# A Minibinder on the Helical Face of a STAS/SEC14 Domain

The starting design was an 88-residue minibinder that laid its second and third helices against a STAS/SEC14 domain-containing protein from the PVC group. All structures and outcomes here were computed, and none was tested by experiment.

Target sequence: MPFNIEYDTDEDIIVSTFIGEITMTVVKEYLAALLPVLEETRCRKLLSDSRNGELKLSSIDILNFPKIAKASPLTENLKRAVLTKPGMSGYELYESISMTHGQNVKLFKTRAEAIAWLQADH

Starting binder: SGKRRELAEWAFEEIARKIKERFSGESYEQRLKRFKKSFNYVMNEFFKEQGEDGDKDLLLEELAKIYEIFVNVPGDEFYEELRRRLGA

Modelled complex:
Amino acid sequence: MPFNIEYDTDEDIIVSTFIGEITMTVVKEYLAALLPVLEETRCRKLLSDSRNGELKLSSIDILNFPKIAKASPLTENLKRAVLTKPGMSGYELYESISMTHGQNVKLFKTRAEAIAWLQADH
Amino acid sequence: SGKRRELAEWAFEEIARKIKERFSGESYEQRLKRFKKSFNYVMNEFFKEQGEDGDKDLLLEELAKIYEIFVNVPGDEFYEELRRRLGA
């Protein structure tokens, strides 16, 4: 599986880990798998660990992502921290587009910073 | 190239004016900053991947989409002006 989804009961955070190429097919499969986890846990905090993944979305795919997100479990009420490595292509465009559409998403380089942000109230 | 720099300079002036007509304060500042960042990213990636001989129609489509996203209006006129300036 190019991704794994686990609920961390101690932190009250859903942790999604991506390994390998993150294509549009992988994104769609991931969103379908994420939905029941969100419904079961009622968790509103998501850590997406992409440090071992490689975003394989074209610029046009990223620019069209808000339409995909609107029809998906990635609601504005879901707080999302994305872990990347420095210089990973496409994530800055993704962040800019997502934030312009009112998504609660932020990029981080370390797990500790991401968790701290997810746990911060307000 | 000089042509790419001239295109970006025009685009940033035009977009700043258009965003200011529709947004103010922090929203204006954030949208302008994000537009410039997104525009430069797409330009750099296009020429890195495709070189000077790449399919400019794809580039124009991507840049017009960025305009639509950050100005929140159709990008048709922006697309045509980009085409005129880039390959006229």

On binder helix 2, R34 rested against target S96 and M99, while Y41 lay over target G90 and L93, hydrogen bonding to S89 and the G90 backbone. On helix 3, E62 met target I60, and K65 and I66 flanked target L63. Binder I69 reached target L63, I97 and H101, and F70 covered target I97 and T100.

## Positions away from the contact face

The first variant combined E13R and L59F and was predicted to bind far worse than the start. Neither binder position had held a steady target contact, yet the model could no longer place the binder reliably. The charge reversal or the bulkier ring may have disturbed the binder itself; the contacts offered no explanation.

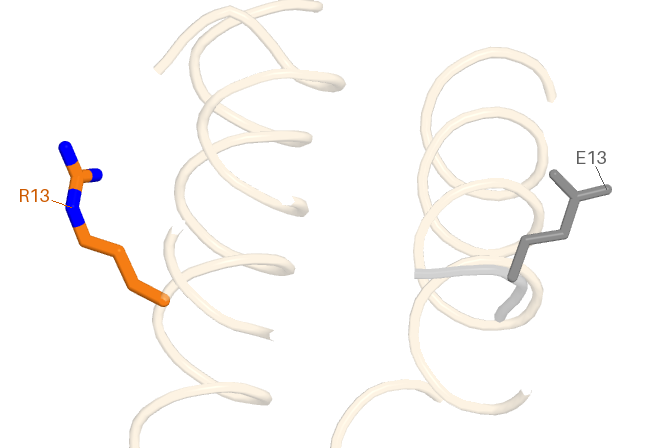
Binder edit E13R is overlaid on the earlier pose, with the old side chain gray, the new one orange and no target residue (blue in these close-ups) near enough to appear. The close-ups each come from a single predicted structure, whose polar contacts are dashed; the text counts only contacts that most of the models share.

K18R with E52D left predicted binding about the same. Both edits conserved charge and lay out of steady reach of the target. Elsewhere, binder E61 picked up target I60 and K65 picked up target N64, but the start remained the running best.

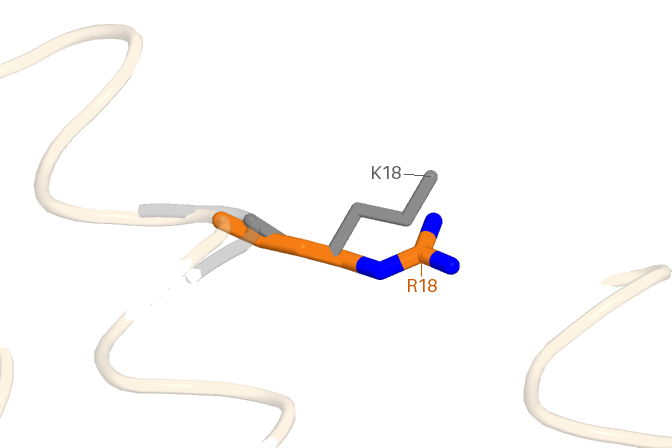
Binder edit K18R is shown, with no target residue close enough to draw.

## Helix 3 beside target I97 and H101

I69N made the design far less likely to bind, by the model. The isoleucine had bridged target L63, I97 and H101, and with asparagine no dependable pose emerged. In this background, the smaller polar side chain apparently could not make up for the lost nonpolar contact.

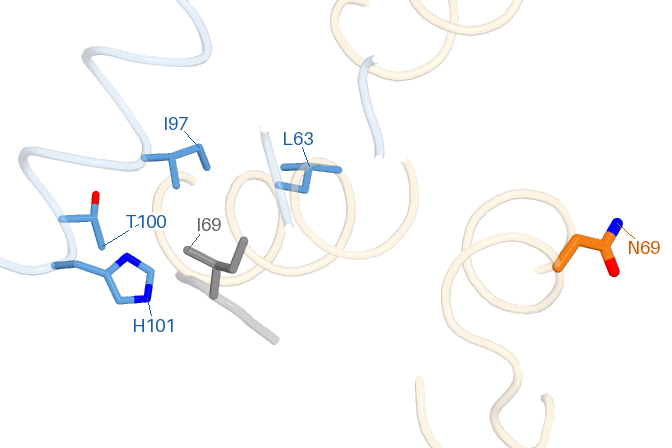
Binder edit I69N is overlaid on the earlier pose beside target L63, I97, T100 and H101.

## Helix 2 along target L93 and S96

The pair R34L and Y41Q was predicted to improve binding and became the running best. The pose shifted, with L34 meeting target S96 and I97, and Q41 trading the tyrosine's contacts for a hydrogen bond to target S59. Binder S38 gained target L63, while V42 and E45 reached target S59. Helix 3 gave ground, as K65 and I66 left target L63 and I69 left target H101. This comparison alone could not apportion the credit.

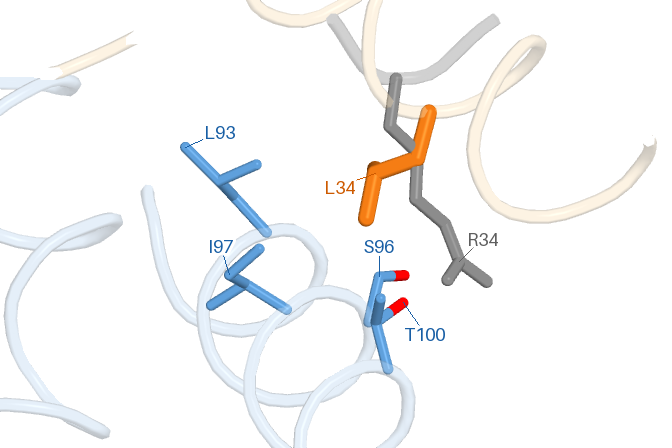
Binder edit R34L is shown near target L93, S96, I97 and T100, with the old binder laid onto the new pose.

Q41Y, which restored the tyrosine, ranked better again and was carried forward. In another shift of pose, the ring settled on target G90 and L93, replacing glutamine's bond to S59. Binder L34 exchanged target I97 for T100, V42 gained target L93, and K65 regained target L63, while the new S38 and E45 contacts lapsed.

The running best now differed from the start only by R34L, which isolated that edit as beneficial. A compact nonpolar side chain probably suited this uncharged patch better than a long, charged arginine.

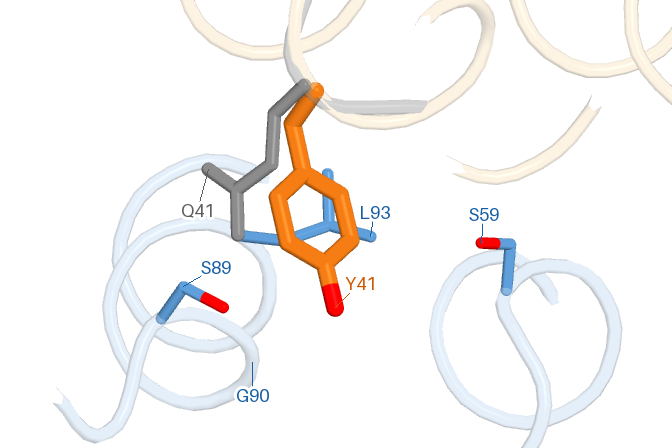
Binder edit Q41Y is shown with target S59, S89, G90 and L93, the old binder laid onto the new pose.

## Helix 3 between target L63 and H101

With I69N and A88Q together, predicted binding was far stronger, and both edits entered the running best. Where isoleucine had offered only nonpolar contact, N69 hydrogen bonded to the target L63 backbone and to H101 while still touching I97. An amide can both donate and accept hydrogen bonds, which suited it to linking these target helices. Binder position 88 had no lasting target contact before or after, though an indirect effect could not be excluded.

The same asparagine had fared badly in the starting design. One plausible inference was that L34 seated the binder so that these bonds could form.

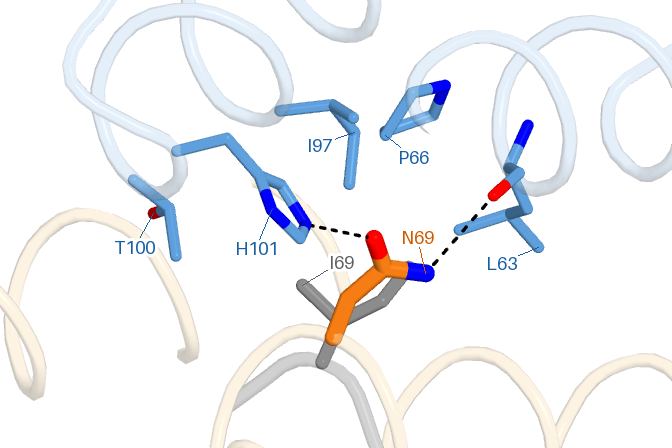
Binder edit I69N is shown among target L63, P66, I97, T100 and H101.

A variant carrying E61A and N69T ranked far worse than this running best. T69 kept contact with target H101 but made neither of the amide's hydrogen bonds, and A61 only grazed target I60, on which the glutamate had rested. Both side chains were shorter, and either loss could have mattered.

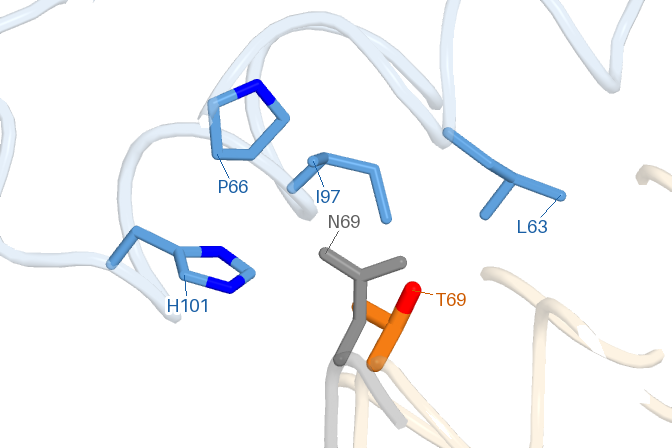
Binder edit N69T is shown among target L63, P66, I97 and H101.

## The flanks of the contact face

E45D with F70N was predicted to impair binding severely, and the model found no convincing placement. Binder E45 had only brushed target S59 and S89, whereas F70 had covered target I97 and T100. Losing the aromatic ring seemed the likelier cause, but the edits were not separated.

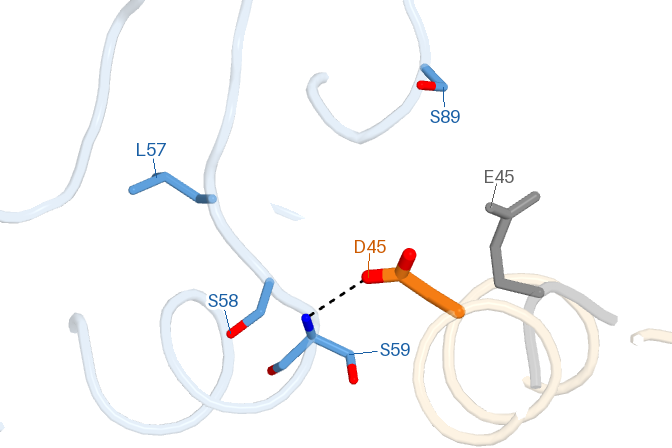
Binder edit E45D is shown near target L57, S58, S59 and S89.

Predicted binding was also far weaker with L34M and E62R. The binder moved, and neither new side chain held the target steadily. Leucine's contacts with target S96, M99 and T100 were gone, as was glutamate's with target I60. Methionine's flexibility or the reversed charge could have been responsible.

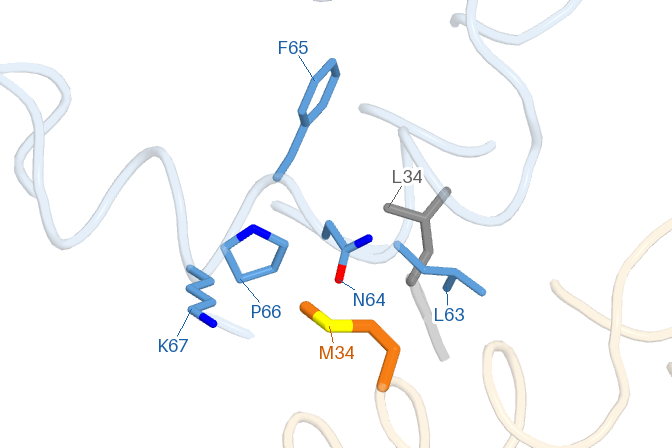
Binder edit L34M is shown near target L63, N64, F65, P66 and K67, with the old binder laid onto the new pose.

## The site around target I97

The reversion N69I was predicted to bind far worse. It removed the amide that had bonded to target L63 and H101, and the pose became uncertain. This single edit showed that the running best depended on N69 and that Q88 was not enough by itself. The contacts did not explain why isoleucine had supported a pose before A88Q but not afterward.

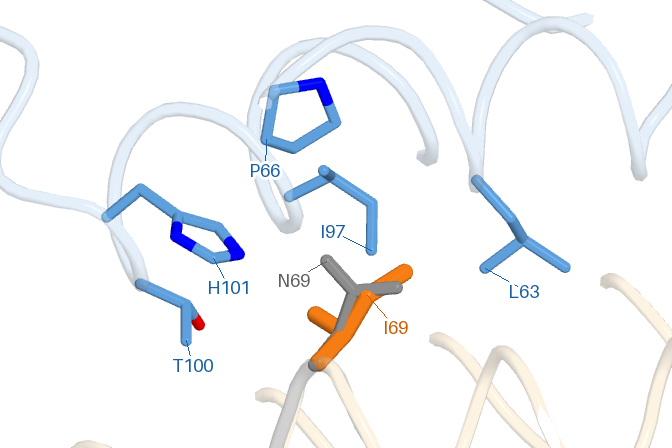
Binder edit N69I is overlaid on the earlier pose beside target L63, P66, I97, T100 and H101.

Combining N69S and F70Y left the design much less likely to bind, by the model. Y70 preserved the ring's contacts with target I97 and T100, but S69 only skimmed target L63, I97, T100 and H101. Serine was probably too short to span the gap, although the tyrosine hydroxyl may have carried its own cost.

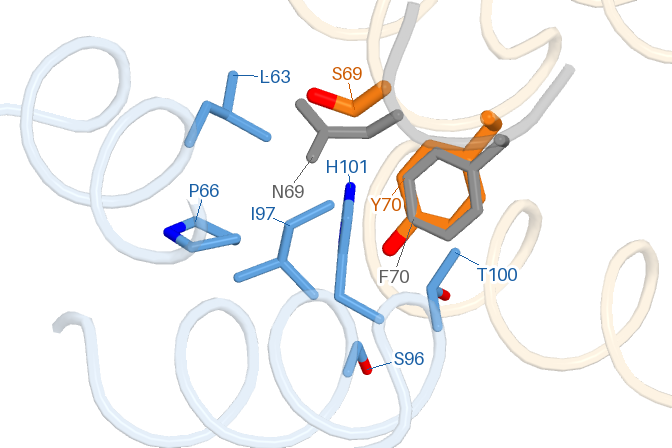
Binder edits N69S and F70Y are shown with target L63, P66, S96, I97, T100 and H101.

## The patch at target S96, M99 and T100

L34Y on its own ranked far worse. The tyrosine retained none of leucine's contacts with target S96, M99 and T100. As the pose shifted, binder K37 lost target E92 and K65 lost target N64. The patch appeared to prefer leucine's modest size to a large aromatic ring.

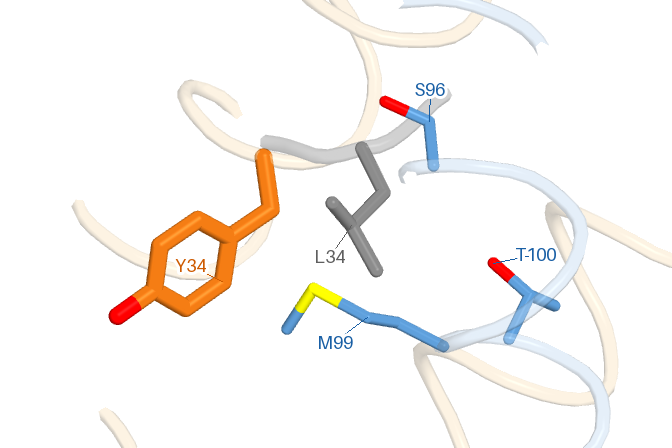
Binder edit L34Y is shown beside target S96, M99 and T100.

## The edges at target I60 and E92

E61R and I66Y together gave much weaker predicted binding. Binder E61 had leaned on target I60 and I66 on target L63, but the variant had no well-defined pose. Crowding by the larger side chains or the charge reversal might have been the reason.

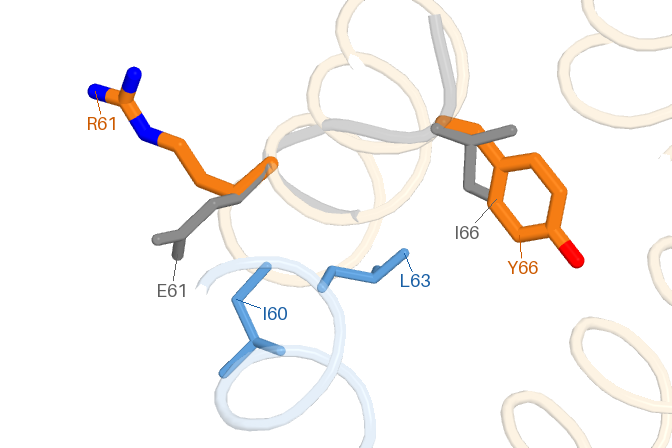
Binder edits I66Y and E61R are overlaid on the earlier pose near target I60 and L63.

The variant with Y41E and E62K was predicted to bind worse. In the running best, Y41 hydrogen bonded to target S89 and the G90 backbone. E41 gave up those bonds and, though it touched target L93 and bonded to its backbone, brought a negative charge close to target E92. Binder K62 kept target I60, K62 and E45 hydrogen bonded to target S59, and K37 formed a salt bridge with target E92. These gains apparently did not offset the lost ring and the likely repulsion.

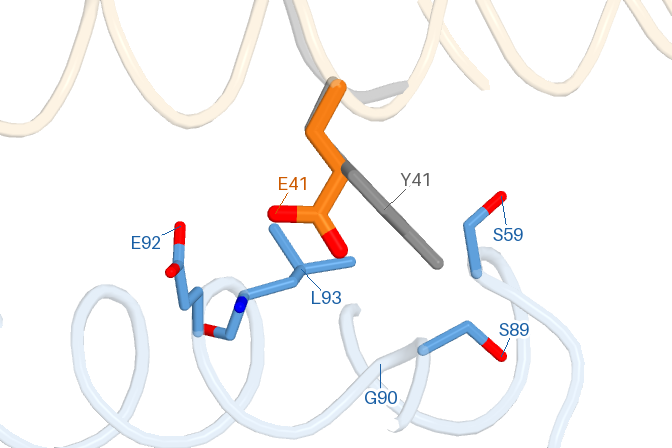
Binder edit Y41E is shown with target S59, S89, G90, E92 and L93.

K37S paired with E61D ranked far worse, with no trustworthy pose. Binder K37 had lain against target E92, and E61 against target I60. Both edits shortened the reach, and serine also removed a complementary charge, so neither could be singled out.

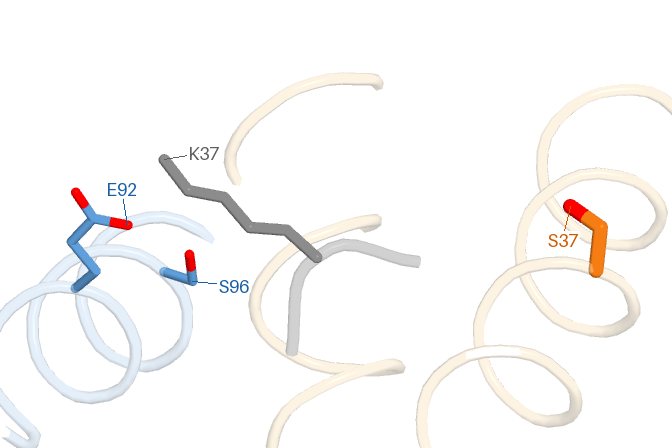
Binder edit K37S is overlaid on the earlier pose near target E92 and S96.

E61Y with N69S was predicted to impair binding. Y61 maintained contact with target I60, but S69 again made only glancing contacts in place of asparagine's hydrogen bonds. Binder L34, K37 and K65 also lost target T100, E92 and N64, respectively, suggesting a wider loosening.

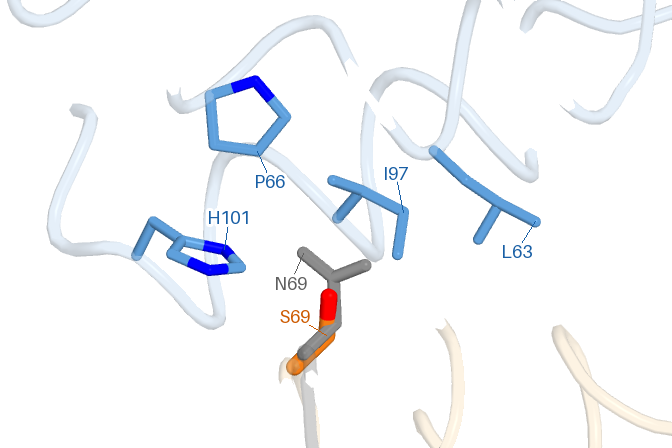
Binder edit N69S is shown among target L63, P66, I97 and H101.

## What the target asks of a binder

The best design overall carried R34L, I69N and A88Q. It was predicted to bind far better than the start, with a confidently modelled interface.

Final binder: SGKRRELAEWAFEEIARKIKERFSGESYEQRLKLFKKSFNYVMNEFFKEQGEDGDKDLLLEELAKIYENFVNVPGDEFYEELRRRLGQ

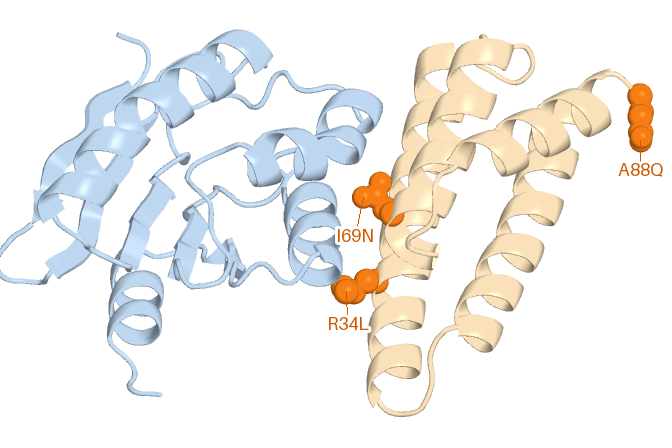
The final complex is shown with the target pale blue, the binder pale orange and the side chains that differ from the start as orange spheres.

On binder helix 2, the predictions favored a compact leucine at 34 against target S96, M99 and T100, and a tyrosine at 41 that covered target G90 and L93 while bonding to S89 and the G90 backbone. On helix 3, they favored asparagine at 69 to link the target L63 backbone with H101, but only in a design that also carried L34 and Q88.

The supporting positions were tested only in pairs or not at all. Nonpolar V42, I66 and F70 covered target L63, L93, I97 and T100, while the long side chains of K37, E61, E62 and K65 reached target E92, I60 and N64. The predictions argued against arginine or tyrosine at 34, glutamine at 41, and a return to isoleucine at 69. Less directly, they discouraged serine or threonine at 69, loss of the ring at 70, and a negative charge at 41 beside target E92.